Interviewer: A tryptophan stands out at this site, in a loop just ahead of a strand. It belongs to the target, a PDZ domain-containing protein from Rhabditomorpha, and the sequence may cover just one domain.

The target reads: MERVTVRMARSDRRTPWGFGVTEAPDGAVLIVNVIGGSLADRAGLRNGDVVDKLEDLDNLDINAVDRLLVTAHEKIELIVTRFVLTGNGKKWQKLPRKP

The starting minibinder, 87 residues long, reads: ERKLKVEIEIEAEDRKAAEELERKINELVEQLKKANSKEEAERILEKIQELLAKFGFRMRIRIEIDLEFTKGGKRFRVRFRYRNFGQ

The predicted pose of the binder on its target:
């Protein structure tokens, strides 16, 4: 896995960041629906990234991420964990406890 | 016993586009009410996510879906939560 810092800025707060978030079963916040050509895409955000920090805050649930992104105007900084699918990594393996 | 909780909030300057998206999502929610398996429910949620990918920019969308049902004495739960930032 990799830790990636993603920074994006906009001059007009009506310009969308170009991504959404969803909640994994364990409560982690996942990046989804990154729009090609968007601010998020150009900043290097990718689908499946796990939000570790947003605006230097950690331990965020989806409601906290939402609130921080709504209050952001011109720029945001995220730190994400990105899973590499080479070798034995599984993109959907989010169950640390096996049956 | 089947339990389904759905919250859909869509804010947009283009109200017609928001109403159309909500209508399309609600059609899929009606299918979700009838789903007979976790796999079927998950396929329907994938379709909802595809709609959100097509129409999500320039709208502020909040969706929460929580489905629980019992089949063969075994409890199944499917949860979907989504937020985007098209403000």
């Amino acid at each position: 896995m990799e830790r990636v810092t993603v920074r994006m800025a906009r001059s007009d707060r009506r310009t969308p960041w170009g991504f959404g978030v969803t909640e994994a079963p364990d409560g982690a916040v996942l990046i989804v629906n990154v729009i090609g050509g968007s601010l998020a895409d150009r900043a290097g955000l990718r689908n499946g990234d796990v939000v570790d920090k947003l605006e230097d805050l950690d331990n965020l649930d989806i409601n906290a991420v939402d609130r921080l992104l709504v209050t952001a105007h011109e720029k945001i900084e995220l730190i994400v964990t990105r899973f590499v699918l080479t070798g034995n990594g599984k993109k959907w393996q989010k169950l640390p406890r096996k049956p | 016993e089947r339990k389904l909780k759905v919250e859909i909030e869509i804010e947009a300057e283009d109200r017609k586009a928001a109403e159309e998206l909500e209508r399309k999502i609600n059609e899929l929610v009606e299918q979700l009410k009838k789903a007979n398996s976790k796999e079927e429910a998950e396929r329907i949620l994938e379709k909802i996510q595809e709609l959100l990918a097509k129409f999500g920019f320039r709208m502020r969308i909040r969706i929460e879906i929580d489905l629980e049902f019992t089949k063969g004495g075994k409890r199944f739960r499917v949860r979907f939560r989504y937020r985007n930032f098209g403000q």

How do they meet?

Designer: All the structures and binding effects here are computed, not measured. The binder's third strand lies along the target strand that follows that tryptophan, Trp17. Binder Arg81 forms a salt bridge with target Glu23, and binder Tyr82 rests on target Val32 and hydrogen-bonds to Asn33. Binder Arg83 pairs its backbone with target Val21 and its charge with Asp66, on a helix. Binder Phe85 sits among the target's Trp17, Phe19, Val21, Asp66 and Leu69. This design is our reference, and a candidate that beats the reference replaces it.

Interviewer: What happens with Ala53Gln in the binder's second helix, Phe57Met in the following loop and Arg79Gly in the third strand?

Designer: That candidate is predicted to bind worse. Ala53 only grazes target Asn33, Arg79 grazes target Glu23, and Phe57 has no lasting contact. The mutant cannot be placed reliably, and no single mutation can be blamed.

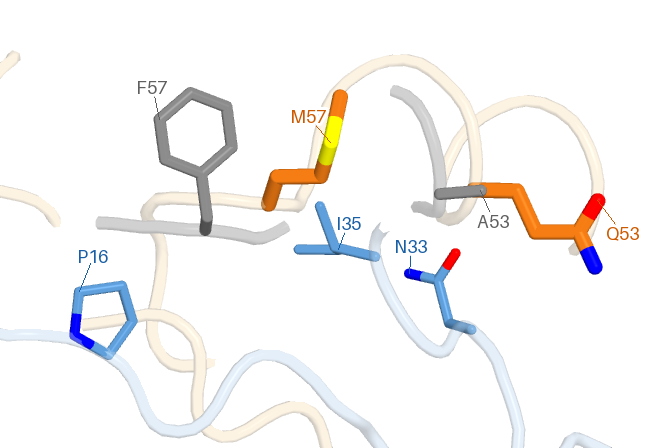
Phe57Met and Ala53Gln near target Pro16, Asn33 and Ile35, with old side chains gray, new ones orange and target residues blue. Here and below, any dashes link polar atoms that lie close in one sampled model; only those that persist from model to model count as bonds in the text.

Interviewer: And Gln49Tyr and Leu52His in the second helix, with Arg58Ile in the loop?

Designer: The modelled interface deteriorates. Of the original residues, only Leu52 reaches the target, brushing Asn33. The new arrangement is uncertain, so contacts offer no explanation.

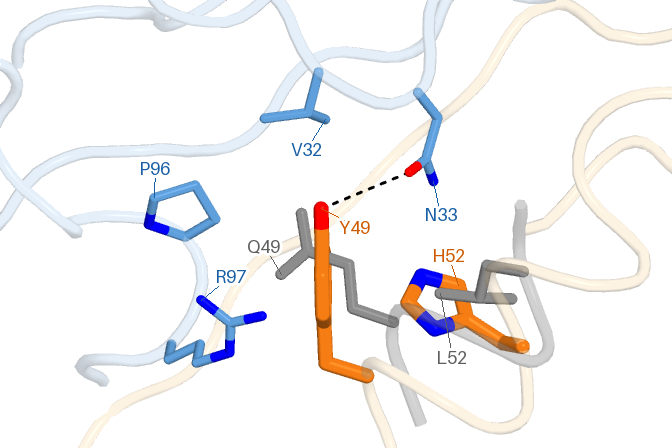
Gln49Tyr and Leu52His with target Val32, Asn33, Pro96 and Arg97.

Interviewer: What about Ala53Leu alone?

Designer: It is expected to reduce affinity. Alanine just reaches target Asn33, and leucine leaves the binder without a dependable placement. There may be little room here, which would also fit the glutamine candidate.

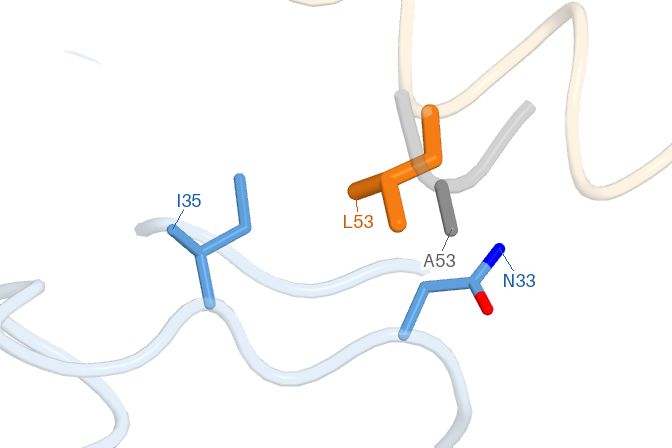
Ala53Leu beside target Asn33 and Ile35.

Interviewer: And Phe57Met alone?

Designer: This is expected to be a weaker binder, again with no clear docking. Phenylalanine has no stable target contact to lose, so the cause is unclear.

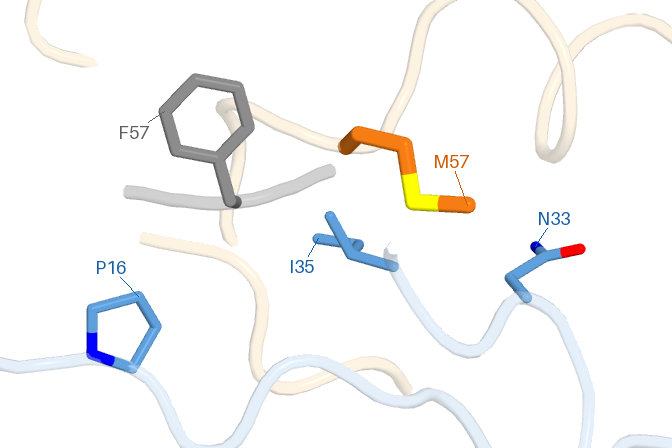
Phe57Met with target Pro16, Asn33 and Ile35.

Interviewer: In the third strand, what does Arg83Asp do?

Designer: It is predicted to bind far worse. Arginine lies against target Val21 and Asp66, and its positive tip complements the aspartate. The mutant has no trustworthy pose, but a short, negative side chain would plausibly give up that packing and repel Asp66.

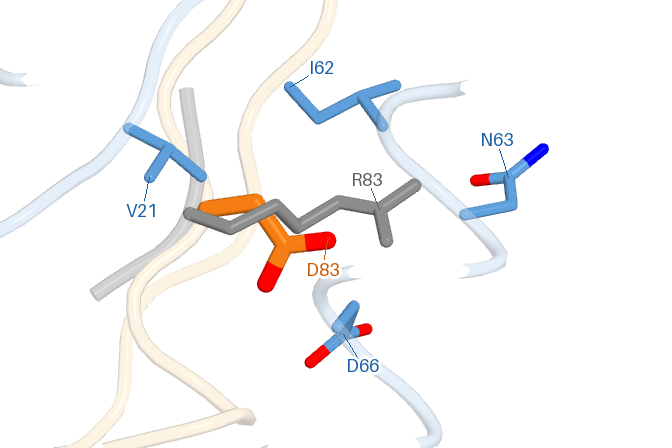
Arg83Asp, laid onto the reference pose, with target Val21, Ile62, Asn63 and Asp66.

Interviewer: How about Arg83Trp?

Designer: The modelled interface deteriorates, though less than with aspartate, and the placement is again doubtful. Tryptophan offers plenty of surface, but it is rigid and uncharged. Both results suggest that this spot by target Asp66 suits a long, flexible, positive side chain.

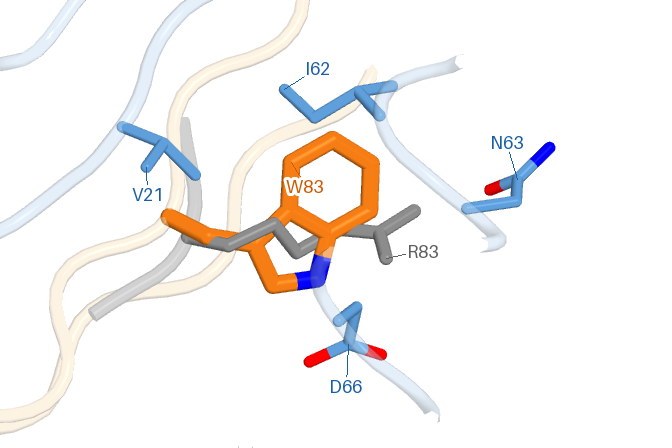
Arg83Trp among target Val21, Ile62, Asn63 and Asp66.

Interviewer: Further along the strand, what comes of Phe85Tyr?

Designer: It is expected to enhance affinity greatly, and it becomes the reference. The ring still packs against target Trp17, Phe19, Asp66 and Leu69, though no longer Val21, and tyrosine adds a hydrogen bond to Asp66. Its backbone now bonds to target Gly18 as well as Trp17 and Phe19. Binder Arg62, in the second strand, also gains a salt bridge to Asp66. The likely lesson is that a greasy pocket with an acidic edge suits an aromatic ring carrying a hydroxyl.

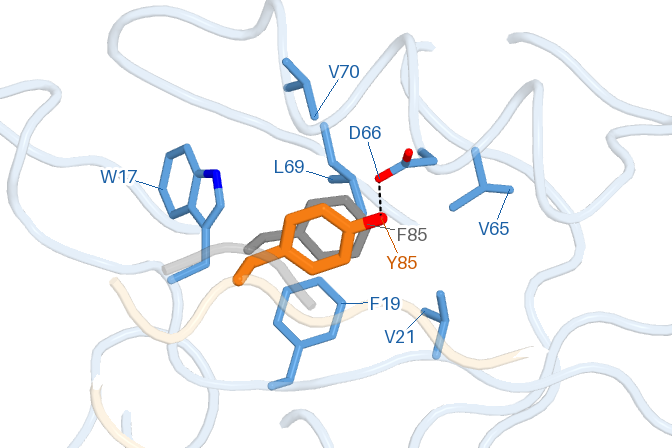
Phe85Tyr with target Trp17, Phe19, Val21, Asp66 and Leu69.

Interviewer: With Tyr85 in place, what about Tyr82Val?

Designer: That candidate is expected to be a much weaker binder. Tyrosine covers target Val32 and hydrogen-bonds to Asn33, whereas valine only skims target Val21, Thr22 and Ile62. Binder Asn84 picks up a bond to Asn33, but Tyr85 loses its hold on target Trp17 and Phe19. Valine generally suits strands, yet here it seems too short.

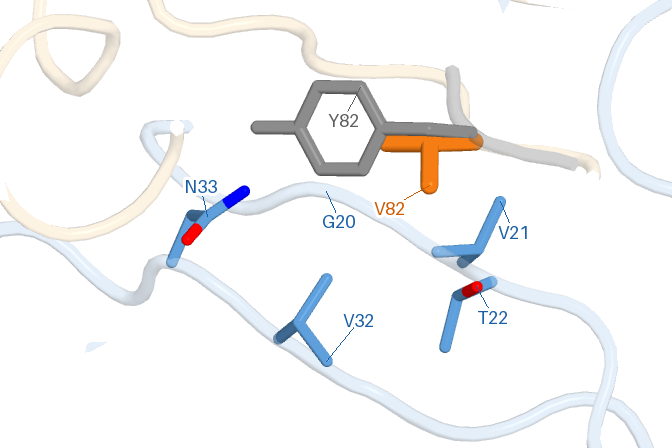
Tyr82Val with target Val21, Thr22, Val32 and Asn33.

Interviewer: And Ile8Leu, in the binder's first strand?

Designer: It is predicted to bind worse. Neither residue keeps contact with the target, so the interface doesn't explain it. Isoleucine's branched side chain may support the binder's own sheet better, but that is a guess.

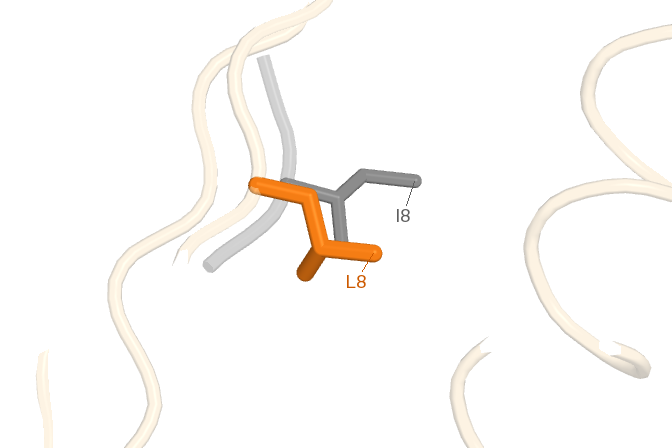
Ile8Leu, with no target residue close enough to draw.

Interviewer: What does Gln31Arg do in the first helix?

Designer: Predicted binding is about the same. Neither side chain engages the target, so the added charge has no partner there. The reference stands.

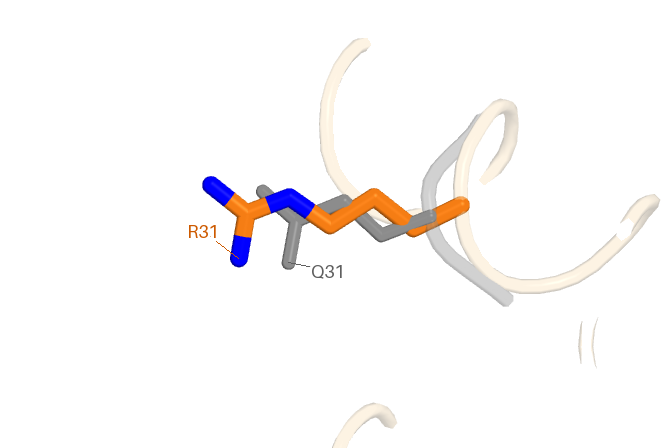
Gln31Arg, with no target residue near enough to show.

Interviewer: How do Arg15Lys in the first helix, Phe57Glu in the loop and Gln87Leu at the C-terminus fare together?

Designer: The modelled interface improves, and all three carry forward into the new reference. Position 15 stays clear of the target, and position 87 brushes target Pro16 as before. Phe57 only grazes target Ile35 in the Tyr85 design, while glutamate packs against it, presumably through its methylene groups. That may help, but these mutations arrive together and none can take the credit.

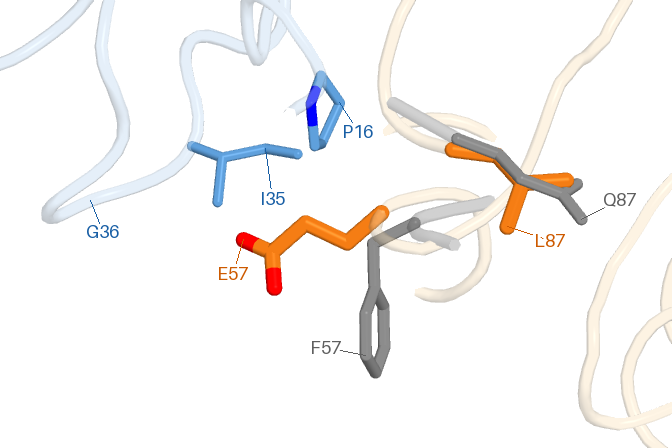
Phe57Glu and Gln87Leu with target Pro16, Ile35 and Gly36.

Interviewer: What about Arg83Val and Tyr85Met in the third strand, plus Leu87Ile?

Designer: They are expected to reduce affinity sharply. Valine keeps the backbone bond to target Val21 and the packing on Val21, Ile62 and Asp66, but drops arginine's salt bridge to Asp66 and hydrogen bond to Asn63. Methionine still touches target Asp66 and Leu69, but gives up tyrosine's packing on Trp17 and Phe19 and all its hydrogen bonds. Ile87 merely skims target Arg14 and Pro16. The blame can't be divided, though hydrophobic contact alone seems a poor substitute for the ring and polar groups.

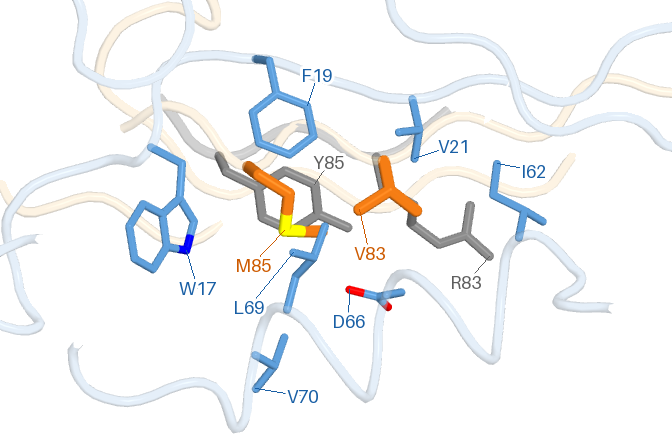
Tyr85Met and Arg83Val with target Trp17, Phe19, Val21, Ile62, Asp66 and Leu69.

Interviewer: And Glu19Arg, in the binder's first helix?

Designer: The modelled interface is essentially unchanged. The charge reverses, but neither residue has a steady partner on the target.

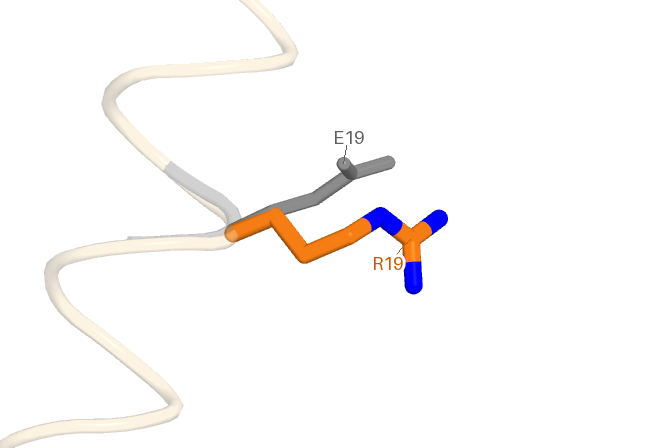
Glu19Arg, with no target residue within drawing range.

Interviewer: What follows from Glu11Val in the first strand, Gly56Ala in the loop and Asn84Gly in the third strand?

Designer: Expected affinity stays about level. Position 11 remains off the interface, and Ala56 gains packing on target Ile35. Gly84, like asparagine, only brushes target Phe19 and Gly20. Meanwhile binder Arg83 loses its salt bridge to target Asp66, and Tyr85 its packing on Trp17 and Phe19. Gains and losses might cancel, but the contacts don't settle that.

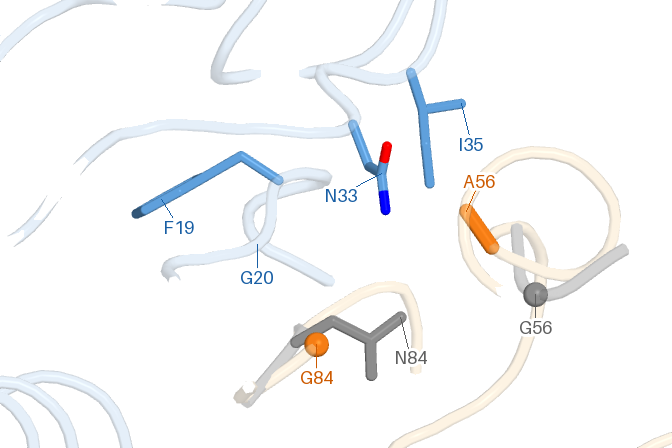
Asn84Gly and Gly56Ala with target Phe19, Gly20, Asn33 and Ile35.

Interviewer: Suppose Gly56Ala and Asn84Gly come with Gln49Lys, in the second helix?

Designer: This is predicted to bind about as well as the reference. Position 49 has no lasting contact either way, and here Ala56 has none, so its touch on target Ile35 is unreliable. Gly84 still skims the target strand. Arg83's salt bridge and Tyr85's packing on target Phe19 disappear again, which suggests that neither is indispensable by itself.

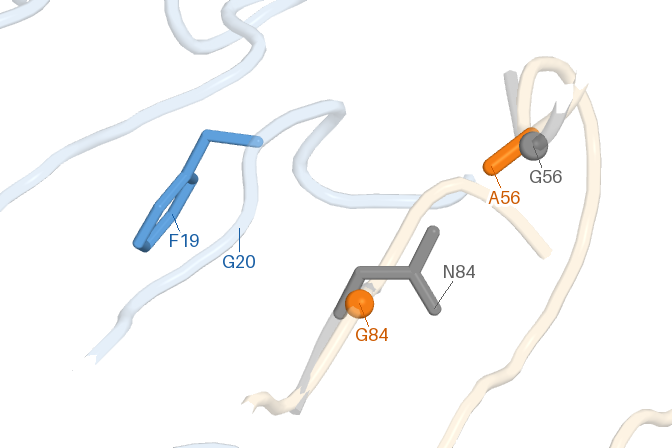
Asn84Gly and Gly56Ala with target Phe19 and Gly20.

Interviewer: And Asn84Gly on its own?

Designer: The modelled interface holds roughly steady, and the reference stays. Either residue sits lightly against target Phe19 and Gly20, so the asparagine side chain appears to add little. Binder Arg62 loses its salt bridge to target Asp66, and Tyr85 its packing on Phe19, at no evident cost.

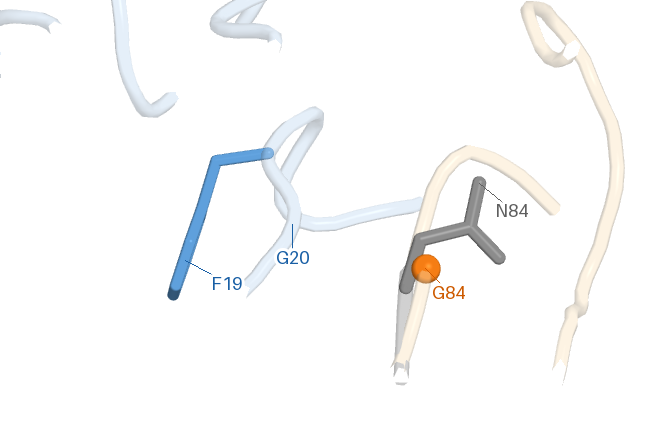
Asn84Gly next to target Phe19 and Gly20.

Interviewer: What does Tyr82Ala do in that strand?

Designer: It is predicted to bind far worse. Like valine, alanine abandons target Val32 and Asn33 and only grazes Val21, Thr22 and Ile62. Binder Asn84 again bonds to Asn33, without rescuing the candidate. Arg62's salt bridge goes, as does Tyr85's packing on target Trp17 and Phe19. Those also lapse in Gly84 candidates that hold level, so tyrosine's own contacts are the likelier explanation.

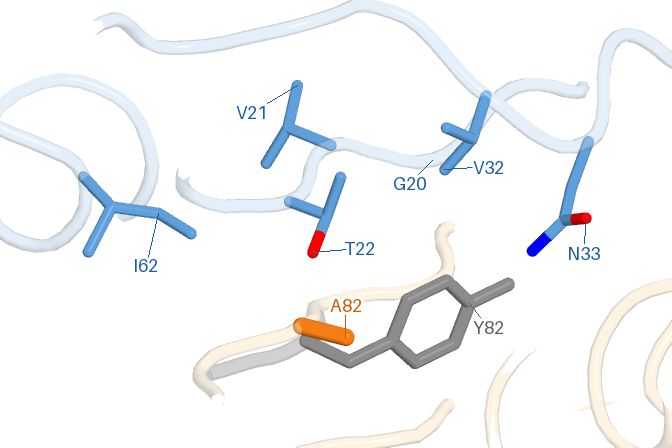
Tyr82Ala with target Val21, Thr22, Val32, Asn33 and Ile62.

Interviewer: Which design comes out best overall?

Designer: The one carrying Arg15Lys, Phe57Glu, Phe85Tyr and Gln87Leu. It is expected to be a much stronger binder than the starting design, and its interface is modelled with confidence.

Its sequence is: ERKLKVEIEIEAEDKKAAEELERKINELVEQLKKANSKEEAERILEKIQELLAKFGERMRIRIEIDLEFTKGGKRFRVRFRYRNYGL

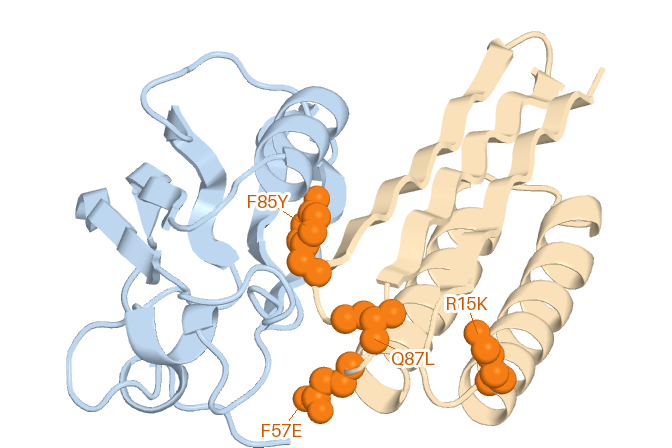
The final complex, with the target pale blue, the binder pale orange and side chains that differ from the start as orange spheres.

Interviewer: So what does this target want from a binder?

Designer: The predictions favor a strand that pairs with the target's backbone from Gly18 to Thr22 and presents a few well-matched side chains. At binder position 85 they favor tyrosine, with its ring among target Trp17, Phe19 and Leu69 and a hydrogen bond to Asp66. At 82 they favor tyrosine too, long enough to cover target Val32 and bond to Asn33. At 83 they favor arginine, which lies across target Val21 and Ile62 and reaches Asn63 and Asp66.

Around that core, binder Arg79 and Arg81 pair with target Glu23, Arg62 pairs with Asp66, and Glu57 rests on Ile35, though none of these pairings is tested alone. Positions 19, 31 and 84 tolerate the mutations tried.

The predictions argue against small residues at 82, aspartate or tryptophan at 83, and swapping Arg83 and Tyr85 together for purely hydrophobic residues. In the starting design they also disfavor leucine at 53 and methionine at 57, and Ile8Leu warns that even a mild change away from the target can lower predicted affinity.